User: Which surface of Rex, a bacterial redox-sensing transcriptional repressor, does the nanobody cover?

The Rex sequence: MEKSQIQPPQATIRRLSVYLRCLNGLDDDGIPVVSSQELADRLDLNPAQVRKDLAYFGEFGKRGVGYSVGKLRDHIIKILGLERKRMVGIVGAGGRLGKALASYRGFERRNFKVVALFDKDPQVIGQNVGNAGTIRHVSEIPKAVKELSIEILILTVPAEAVHEVFEIAQLSGVKAVLNFAPFKLISTGEVTVHNVDLAIELESLSYHLSLREKPTEMVEPS

The starting nanobody: QVQLVESVGGLVQPGDSLRLSCAASGPDVSKYRFAWFRQVPGKEREFVSHISRGGRTKYADSVEGRFTISRDSAKRTVYLQMNTLAPEDTAAYYCAAVRRPWGYSWNEESYDSWGQGTLVTVSS

Predicted starting complex, target first:
């Protein structure tokens, strides 16, 4: 039976990034070994969850000893496909968010390189955005994807433009889209989509604030 | 923000050794990680070595076994011991530093502070 028939949950994959950041810090501090208990405590997680997540990808720990920090860190980097640079394009790069993302140095530290910038607004085409280059027209996306081996498009376009831009992305042959527009896109068989909506996090915080302002509907001991 | 000053490099013969130092000054030097990079004119900067706060080291394949990075917290200095030098090691060598451990690769974008560089020439 092949391992590829058992896919890890998306939540497991997202937690790998959290583990990686923690392990990177431990390695940086010169700590050679960490137990699942210690890792879980630092991350406010259950140690059994940590072991279960990592078990999808092989045997990393020794009973009663823990995990090699350096080896586990390097292995998670490999699992996430971060051993080589991933080429990224930004669509909507003339806007405030697009410019901020084009200049964000944390991407390259994590092996994502912004190699192309796109917009449809003729007033911004040709502008230089830091070290990421000049803004090209969105019609150039299919050619640029092939020429620059772009694997991921980040969309920072308005909601009314996102459908058209996603159509262009699908035709370009790009395999992944990170969508910041306030209109949810659905993954296809050929294009994996992740939607980022920071307002959802704010709405969750607002819910918790509203509980402090009036009696909750949940039962509390009295 | 730390300031970094490399020692004077030099002209050496193939097979020689040379030790570079990098004096770090400013607040919180002990919280920084350090690296050495090198650059041949007309080419991109190349990662050479890294040392963490806890003393763990990383080397580029091209120098592993020949070069050793170290740090002396009391002297606030980072060293690069370069042994068995060859003409392909000729480059400007740069000391680099970063306070945050945030980085999965050892490229130049992972470091925020840089020295002015020092030239090492290996010739016969």
């Amino acid at each position: 039976m092949e391992k590829s028939q058992i896919q890890p949950p998306q939540a497991t994959i997202r937690r790998l990034s959290v583990y990686l950041r923690c392990l990177n810090g431990l390695d940086d501090d010169g700590i050679p070994v960490v137990s699942s208990q210690e890792l879980a405590d630092r991350l406010d997680l259950n140690p059994a969850q940590v072991r279960k997540d990592l078990a999808y990808f092989g045997e990393f720990g020794k009973r009663g000893v823990g995990y090699s920090v350096g080896k586990l860190r390097d292995h998670i980097i490999k699992i996430l496909g971060l051993e080589r640079k991933r080429m990224v394009g930004i669509v909507g790069a003339g806007g405030r968010l697009g410019k901020a993302l084009a200049s964000y140095r944390g991407f390259e530290r994590r092996n994502f390189k912004v190699v192309a910038l796109f917009d449809k607004d003729p007033q911004v085409i040709g502008q230089n955005v830091g070290n990421a280059g000049t803004i090209r027209h969105v019609s150039e996306i299919p050619k640029a994807v092939k020429e620059l081996s772009i694997e991921i498009l980040i969309l920072t376009v308005p909601a009314e433009a996102v459908h058209e831009v996603f159509e262009i992305a699908q035709l370009s042959g790009v395999k992944a889209v990170l969508n910041f527009a306030p209109f949810k896109l659905i993954s296809t068989g050929e294009v994996t989509v992740h939607n980022v909506d920071l307002a959802i996090e704010l709405e969750s915080l607002s819910y918790h604030l509203s509980l402090r302002e009036k009696p909750t509907e949940m039962v509390e001991p009295s | 923000q730390v300031q970094l000053v490399e020692s004077v490099g030099g002209l050496v013969q193939p097979g020689d050794s040379l030790r570079l130092s990098c004096a770090a000054s400013g607040p919180d030097v002990s919280k920084y990680r350090f690296a050495w990079f090198r650059q041949v004119p007309g080419k991109e900067r190349e990662f050479v070595s890294h040392i963490s706060r806890g003393g763990r080291t990383k080397y580029a394949d091209s120098v592993e076994g020949r070069f050793t990075i170290s740090r002396d917290s009391a002297k606030r200095t980072v060293y690069l011991q370069m042994n068995t030098l060859a003409p392909e090691d000729t480059a400007a060598y740069y000391c680099a530093a970063v306070r945050r451990p945030w980085g999965y690769s050892w490229n130049e974008e992972s470091y925020d502070s840089w020295g002015q560089g020092t030239l090492v020439t290996v010739s016969s």

Expert: The site is mostly helical and rich in charge. On Rex it includes acidic D27, D28, D29 and D74, basic R73, K85, R105, R109 and R110, and hydrophobic L20, I77 and L82. Numbering runs sequentially along each chain, not by an antibody scheme. All structures and shifts in binding are computed, with no measurement to confirm them.

User: The starting nanobody is our working design. What do P101H and Y111Q in its CDR3 do?

Expert: The calculation disfavors them. They replace a rigid proline and an aromatic ring with polar side chains. Neither the start nor this variant has a reliable placement on Rex, so contacts cannot explain the result.

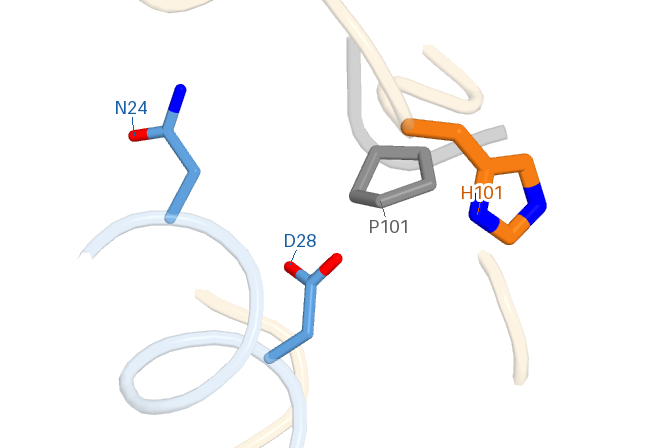
P101H near Rex N24 and D28, with the old side chain gray, the new one orange and target residues blue. Each close-up shows one of several predicted models, with close polar atoms joined by dashes; only those that persist from model to model count as bonds in the text.

User: What about R53T in CDR2 with W102Y in CDR3?

Expert: This pair is disfavored too. It removes a positive charge and shrinks an aromatic side chain, but docking remains too uncertain to say which matters.

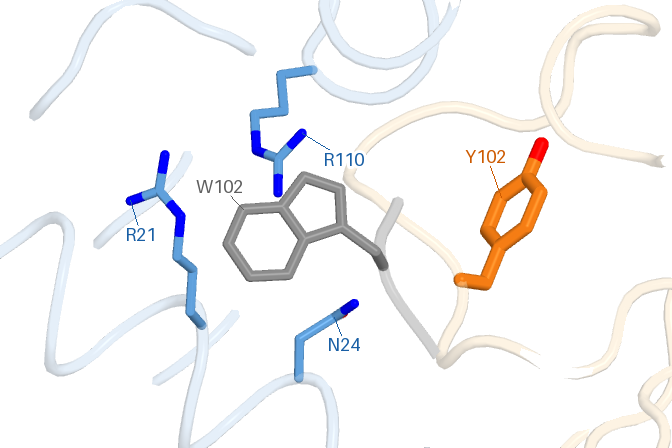
W102Y with Rex R21, N24 and R110.

User: And S52D in CDR2 with N107R in CDR3?

Expert: The variant is disfavored by the calculation. Each loop gains a charge, with no dependable partner on Rex in view.

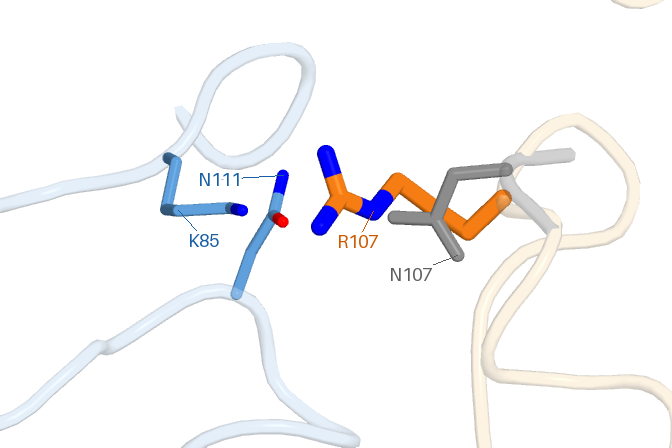
N107R near Rex K85 and N111, with the old binder laid onto the new pose.

User: How does G54M in CDR2 fare with Y104S in CDR3?

Expert: The calculation favors the working design over it. A flexible glycine gains bulk and a tyrosine loses its ring, while the binding mode stays unresolved.

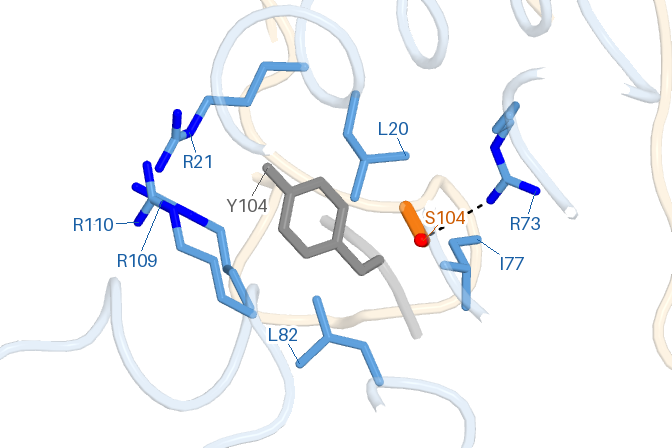
Y104S among Rex L20, R21, R73, I77, L82, R109 and R110.

User: Suppose we combine R33N in CDR1 with Y111I in CDR3.

Expert: That is disfavored. Like glutamine, isoleucine at binder position 111 appears in a weaker prediction, but each has a companion mutation, and no trustworthy contacts single out a cause.

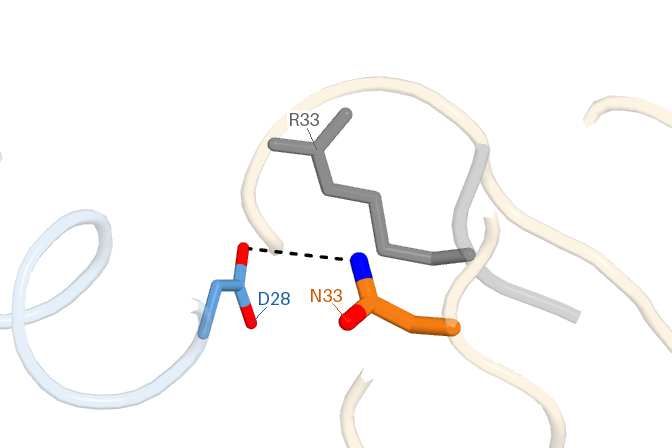
R33N beside Rex D28.

User: What happens with S52T and G103K?

Expert: They are disfavored by the calculation. Threonine adds a methyl group in CDR2, and lysine puts a long, positive side chain where CDR3 had none. The complex is still too uncertain to interpret.

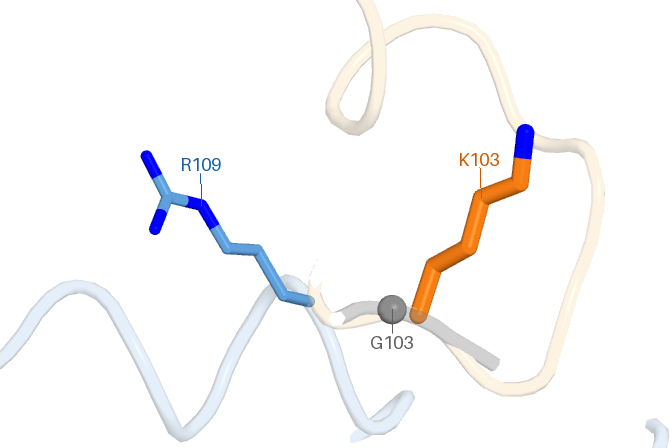
G103K beside Rex R109.

User: And the aromatic substitutions R53Y and Y111F?

Expert: The calculation disfavors these as well. The binder gives up a CDR2 charge and a CDR3 hydroxyl without finding a clear placement.

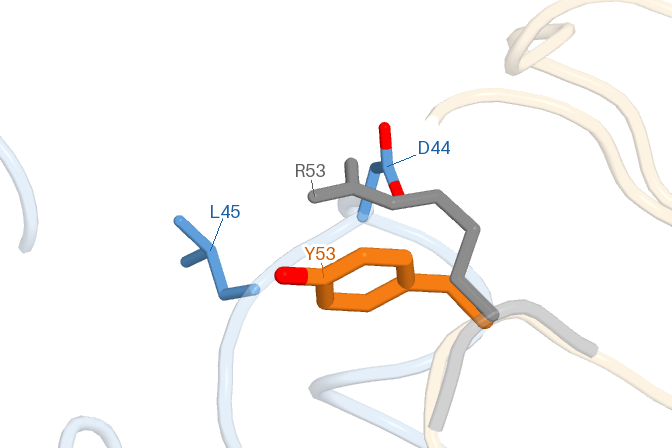
R53Y near Rex D44 and L45, with the old binder laid onto the new pose.

User: What does S52N do alongside Y104V?

Expert: The combination is disfavored. Asparagine offers CDR2 an amide for hydrogen bonding, and valine keeps position 104 hydrophobic but smaller. No reliable interface emerges to separate their effects.

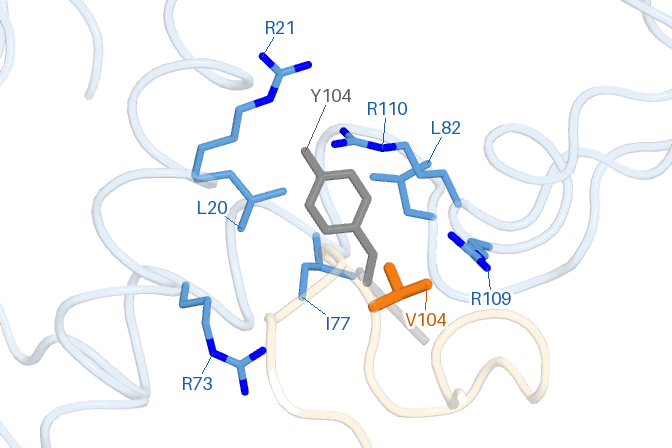
Y104V among Rex L20, R21, R73, I77, L82, R109 and R110.

User: How about P101V and N107A?

Expert: This variant is disfavored by the calculation. CDR3 loses proline's backbone constraint and a polar amide, and again there are no credible contacts to compare.

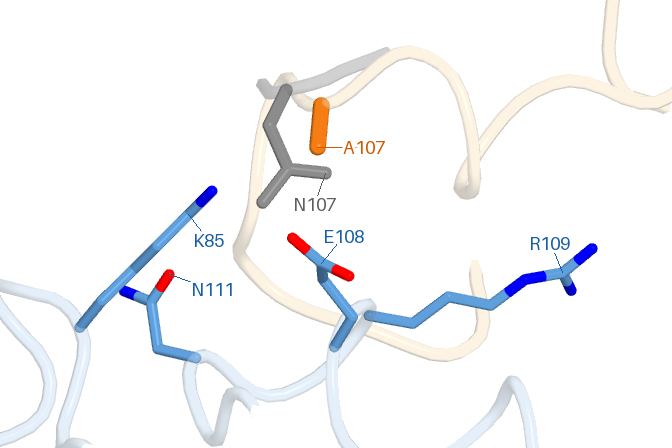
N107A with Rex K85, E108, R109 and N111.

User: And two alanines in CDR3, G103A and S110A?

Expert: The calculation disfavors them, modest as the chemical changes are. The placement stays unsettled, and the starting nanobody remains the working design.

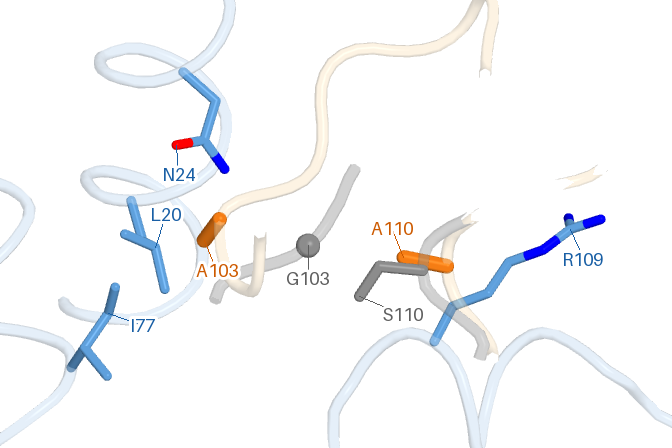
G103A and S110A near Rex L20, N24, I77 and R109, with the old binder laid onto the new pose.

User: What about S52N with W102S?

Expert: This pair is favored by the calculation and becomes the working design. A well-defined complex now appears, with binder N52 resting against Rex D28 and binder S102 just grazing Rex N24.

Removing the bulky tryptophan may let CDR3 settle onto the surface. S52N was disfavored when paired with Y104V, so its companion matters, though neither mutation is tested alone.

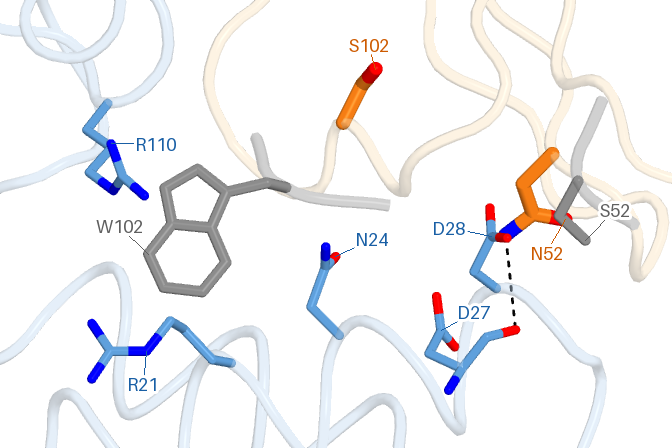
S52N and W102S with Rex R21, N24, D27, D28 and R110.

User: From that design, what do G103N and S105M do?

Expert: The calculation strongly disfavors them. In the working design, the binder's G103 backbone hydrogen-bonds to Rex R73. Binder S105 hydrogen-bonds to the backbone of Rex E108 and lies against Rex R109, R110 and N111.

The variant loses that defined placement. Larger side chains may crowd this close approach, and methionine lacks serine's hydroxyl.

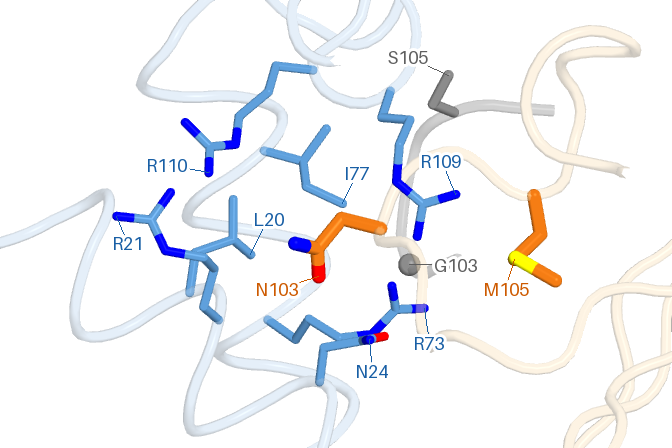
G103N and S105M with Rex L20, R21, N24, R73, I77, R109 and R110.

User: And P101S with E109Q in CDR3?

Expert: They are disfavored, and the docking becomes uncertain. Before the change, binder P101 leans on Rex D28. Binder E109 forms a salt bridge with Rex R105 and a backbone hydrogen bond to Rex R109, although it also presses against the like-charged Rex E108.

Glutamine would ease that repulsion but forfeit the salt bridge. The lost charge or a looser loop could each contribute.

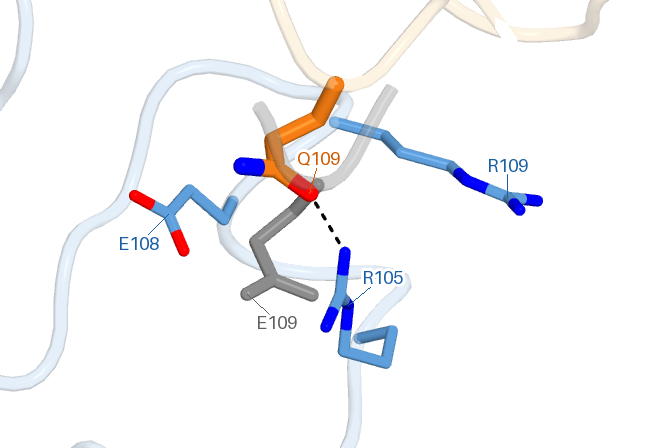
E109Q with Rex R105, E108 and R109.

User: How do Y104L and N107D fare?

Expert: They are disfavored by a wide margin, leaving no dependable pose. In the working design, binder Y104 nestles against Rex L20, I77, L82 and R110, with a backbone hydrogen bond to Rex N111. Binder N107 touches Rex E108 and hydrogen-bonds to its backbone.

Leucine may fill the hydrophobic patch less well than a ring. Aspartate cannot donate asparagine's side-chain hydrogen bond, and it would bring negative charge near Rex E108.

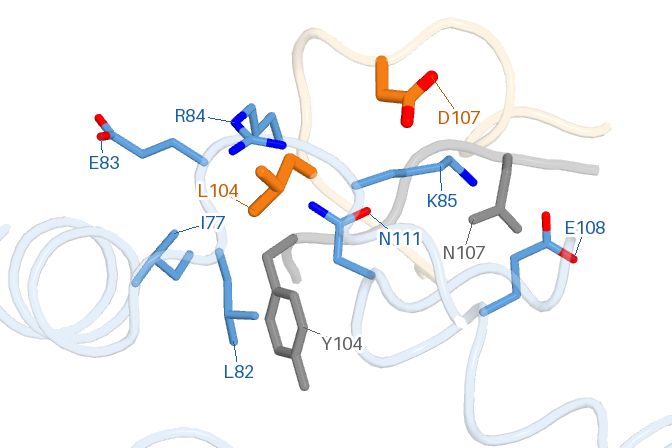
Y104L and N107D with Rex I77, L82, E83, R84, K85, E108 and N111.

User: What about W106L and S110I in CDR3?

Expert: The calculation favors this variant, and both mutations join the working design. Binder position 106 has no consistent contact with Rex as either residue. Binder S110 only brushes Rex R109, whereas I110 packs against Rex E108 and R109 and makes a backbone hydrogen bond to Rex R105. Isoleucine plausibly suits the hydrocarbon stems of those charged side chains, though W106L could also reshape the loop.

Elsewhere, binder R53 gains a salt bridge with Rex D28, and binder K58 gains one with Rex D74 while nearing the like-charged Rex R73. Binder Y104 loses its backbone bond to Rex N111, and binder N107 loses its bond and packing with Rex E108.

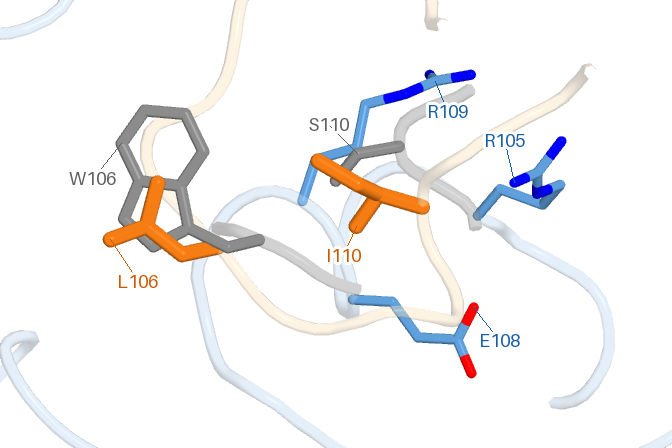
S110I and W106L with Rex R105, E108 and R109.

User: And P101D with S102N?

Expert: This pair is favored by the calculation and is carried forward. By now binder P101 only skims Rex N24, while binder S102 lightly touches Rex N24, R109 and R110. After the change, binder D101 lies against Rex R109 in a salt bridge, and binder N102 makes a backbone hydrogen bond to Rex R110. Binder R100 also gains a salt bridge with Rex D29.

Charge pairing is a plausible reason, since histidine, valine and serine at 101 offered no negative charge. Those variants had other backgrounds and companions, however, so aspartate's share is not isolated.

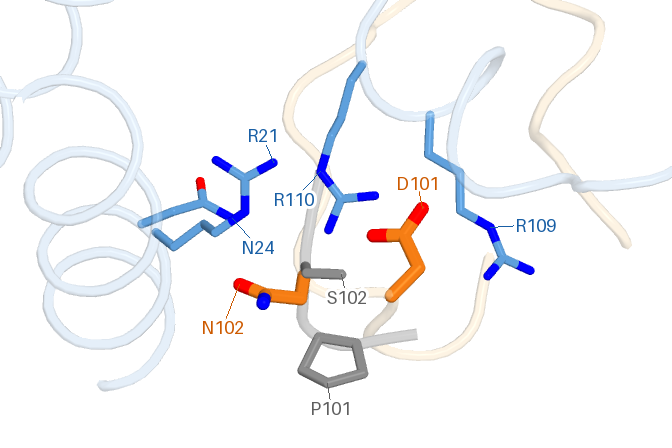
S102N and P101D with Rex R21, N24, R109 and R110.

User: What do R53H and N107Y do?

Expert: The calculation disfavors them heavily, and the pose is no longer reliable. In the working design, binder R53 forms salt bridges with Rex D28 and D29, and also packs against that D28 with a backbone hydrogen bond. Binder N107 now rests on Rex K85 and hydrogen-bonds to Rex N111.

Histidine is shorter than arginine and mostly neutral, so it probably cannot keep those bridges. Tyrosine may be too bulky for the asparagine's place.

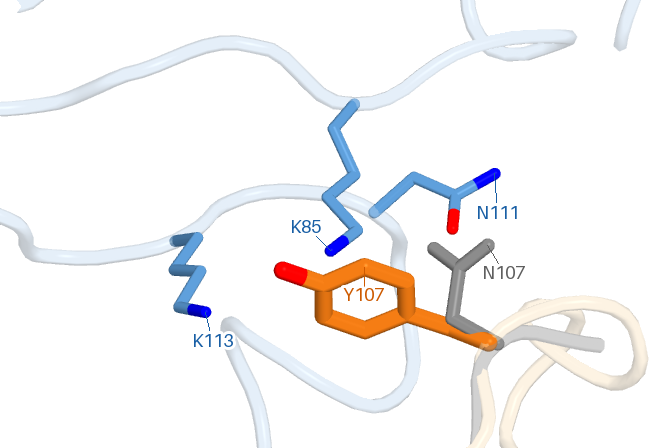
N107Y near Rex K85, N111 and K113, with the variant laid onto the earlier design's pose.

User: Which design comes out best overall?

Expert: The one carrying S52N, P101D, W102N (by way of serine), W106L and S110I. The calculation favors it greatly over the start and models its interface with confidence.

Its sequence: QVQLVESVGGLVQPGDSLRLSCAASGPDVSKYRFAWFRQVPGKEREFVSHINRGGRTKYADSVEGRFTISRDSAKRTVYLQMNTLAPEDTAAYYCAAVRRDNGYSLNEEIYDSWGQGTLVTVSS

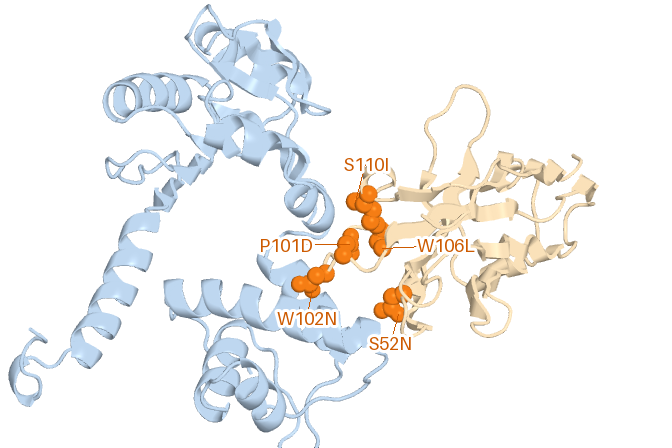
The final complex, with Rex pale blue, the nanobody pale orange and side chains that differ from the start as orange spheres.

User: So what does this target want from a binder?

Expert: The predictions favor matching each patch with complementary chemistry. Rex's acidic residues take positive side chains: binder R53 pairs with Rex D28 and D29, R56 with Rex D27 and D74, K58 with Rex D74, and R100 with Rex D29. Binder N52 adds hydrogen bonds to Rex D27, and the G54 backbone bonds to that of Rex D28.

Rex's basic residues take acidic ones from CDR3. In the final model, binder D101 pairs with Rex R109, E109 with Rex K85, and D112 with Rex R105. The binder's aromatic Y104 covers Rex L20, I77 and L82, and its hydrophobic I110 lies along Rex E108 and R109. Compact residues hold the loop close, with backbone bonds from binder N102 to Rex R110 and G103 to Rex N24, while binder S105 and N107 both hydrogen-bond to Rex N111.

The predictions argue against bulk at binder positions 54, 102, 103 and 105, shrinking Y104, replacing N107, and neutralizing R53 or E109. Every variant changes two residues, so these preferences are inferences rather than isolated effects.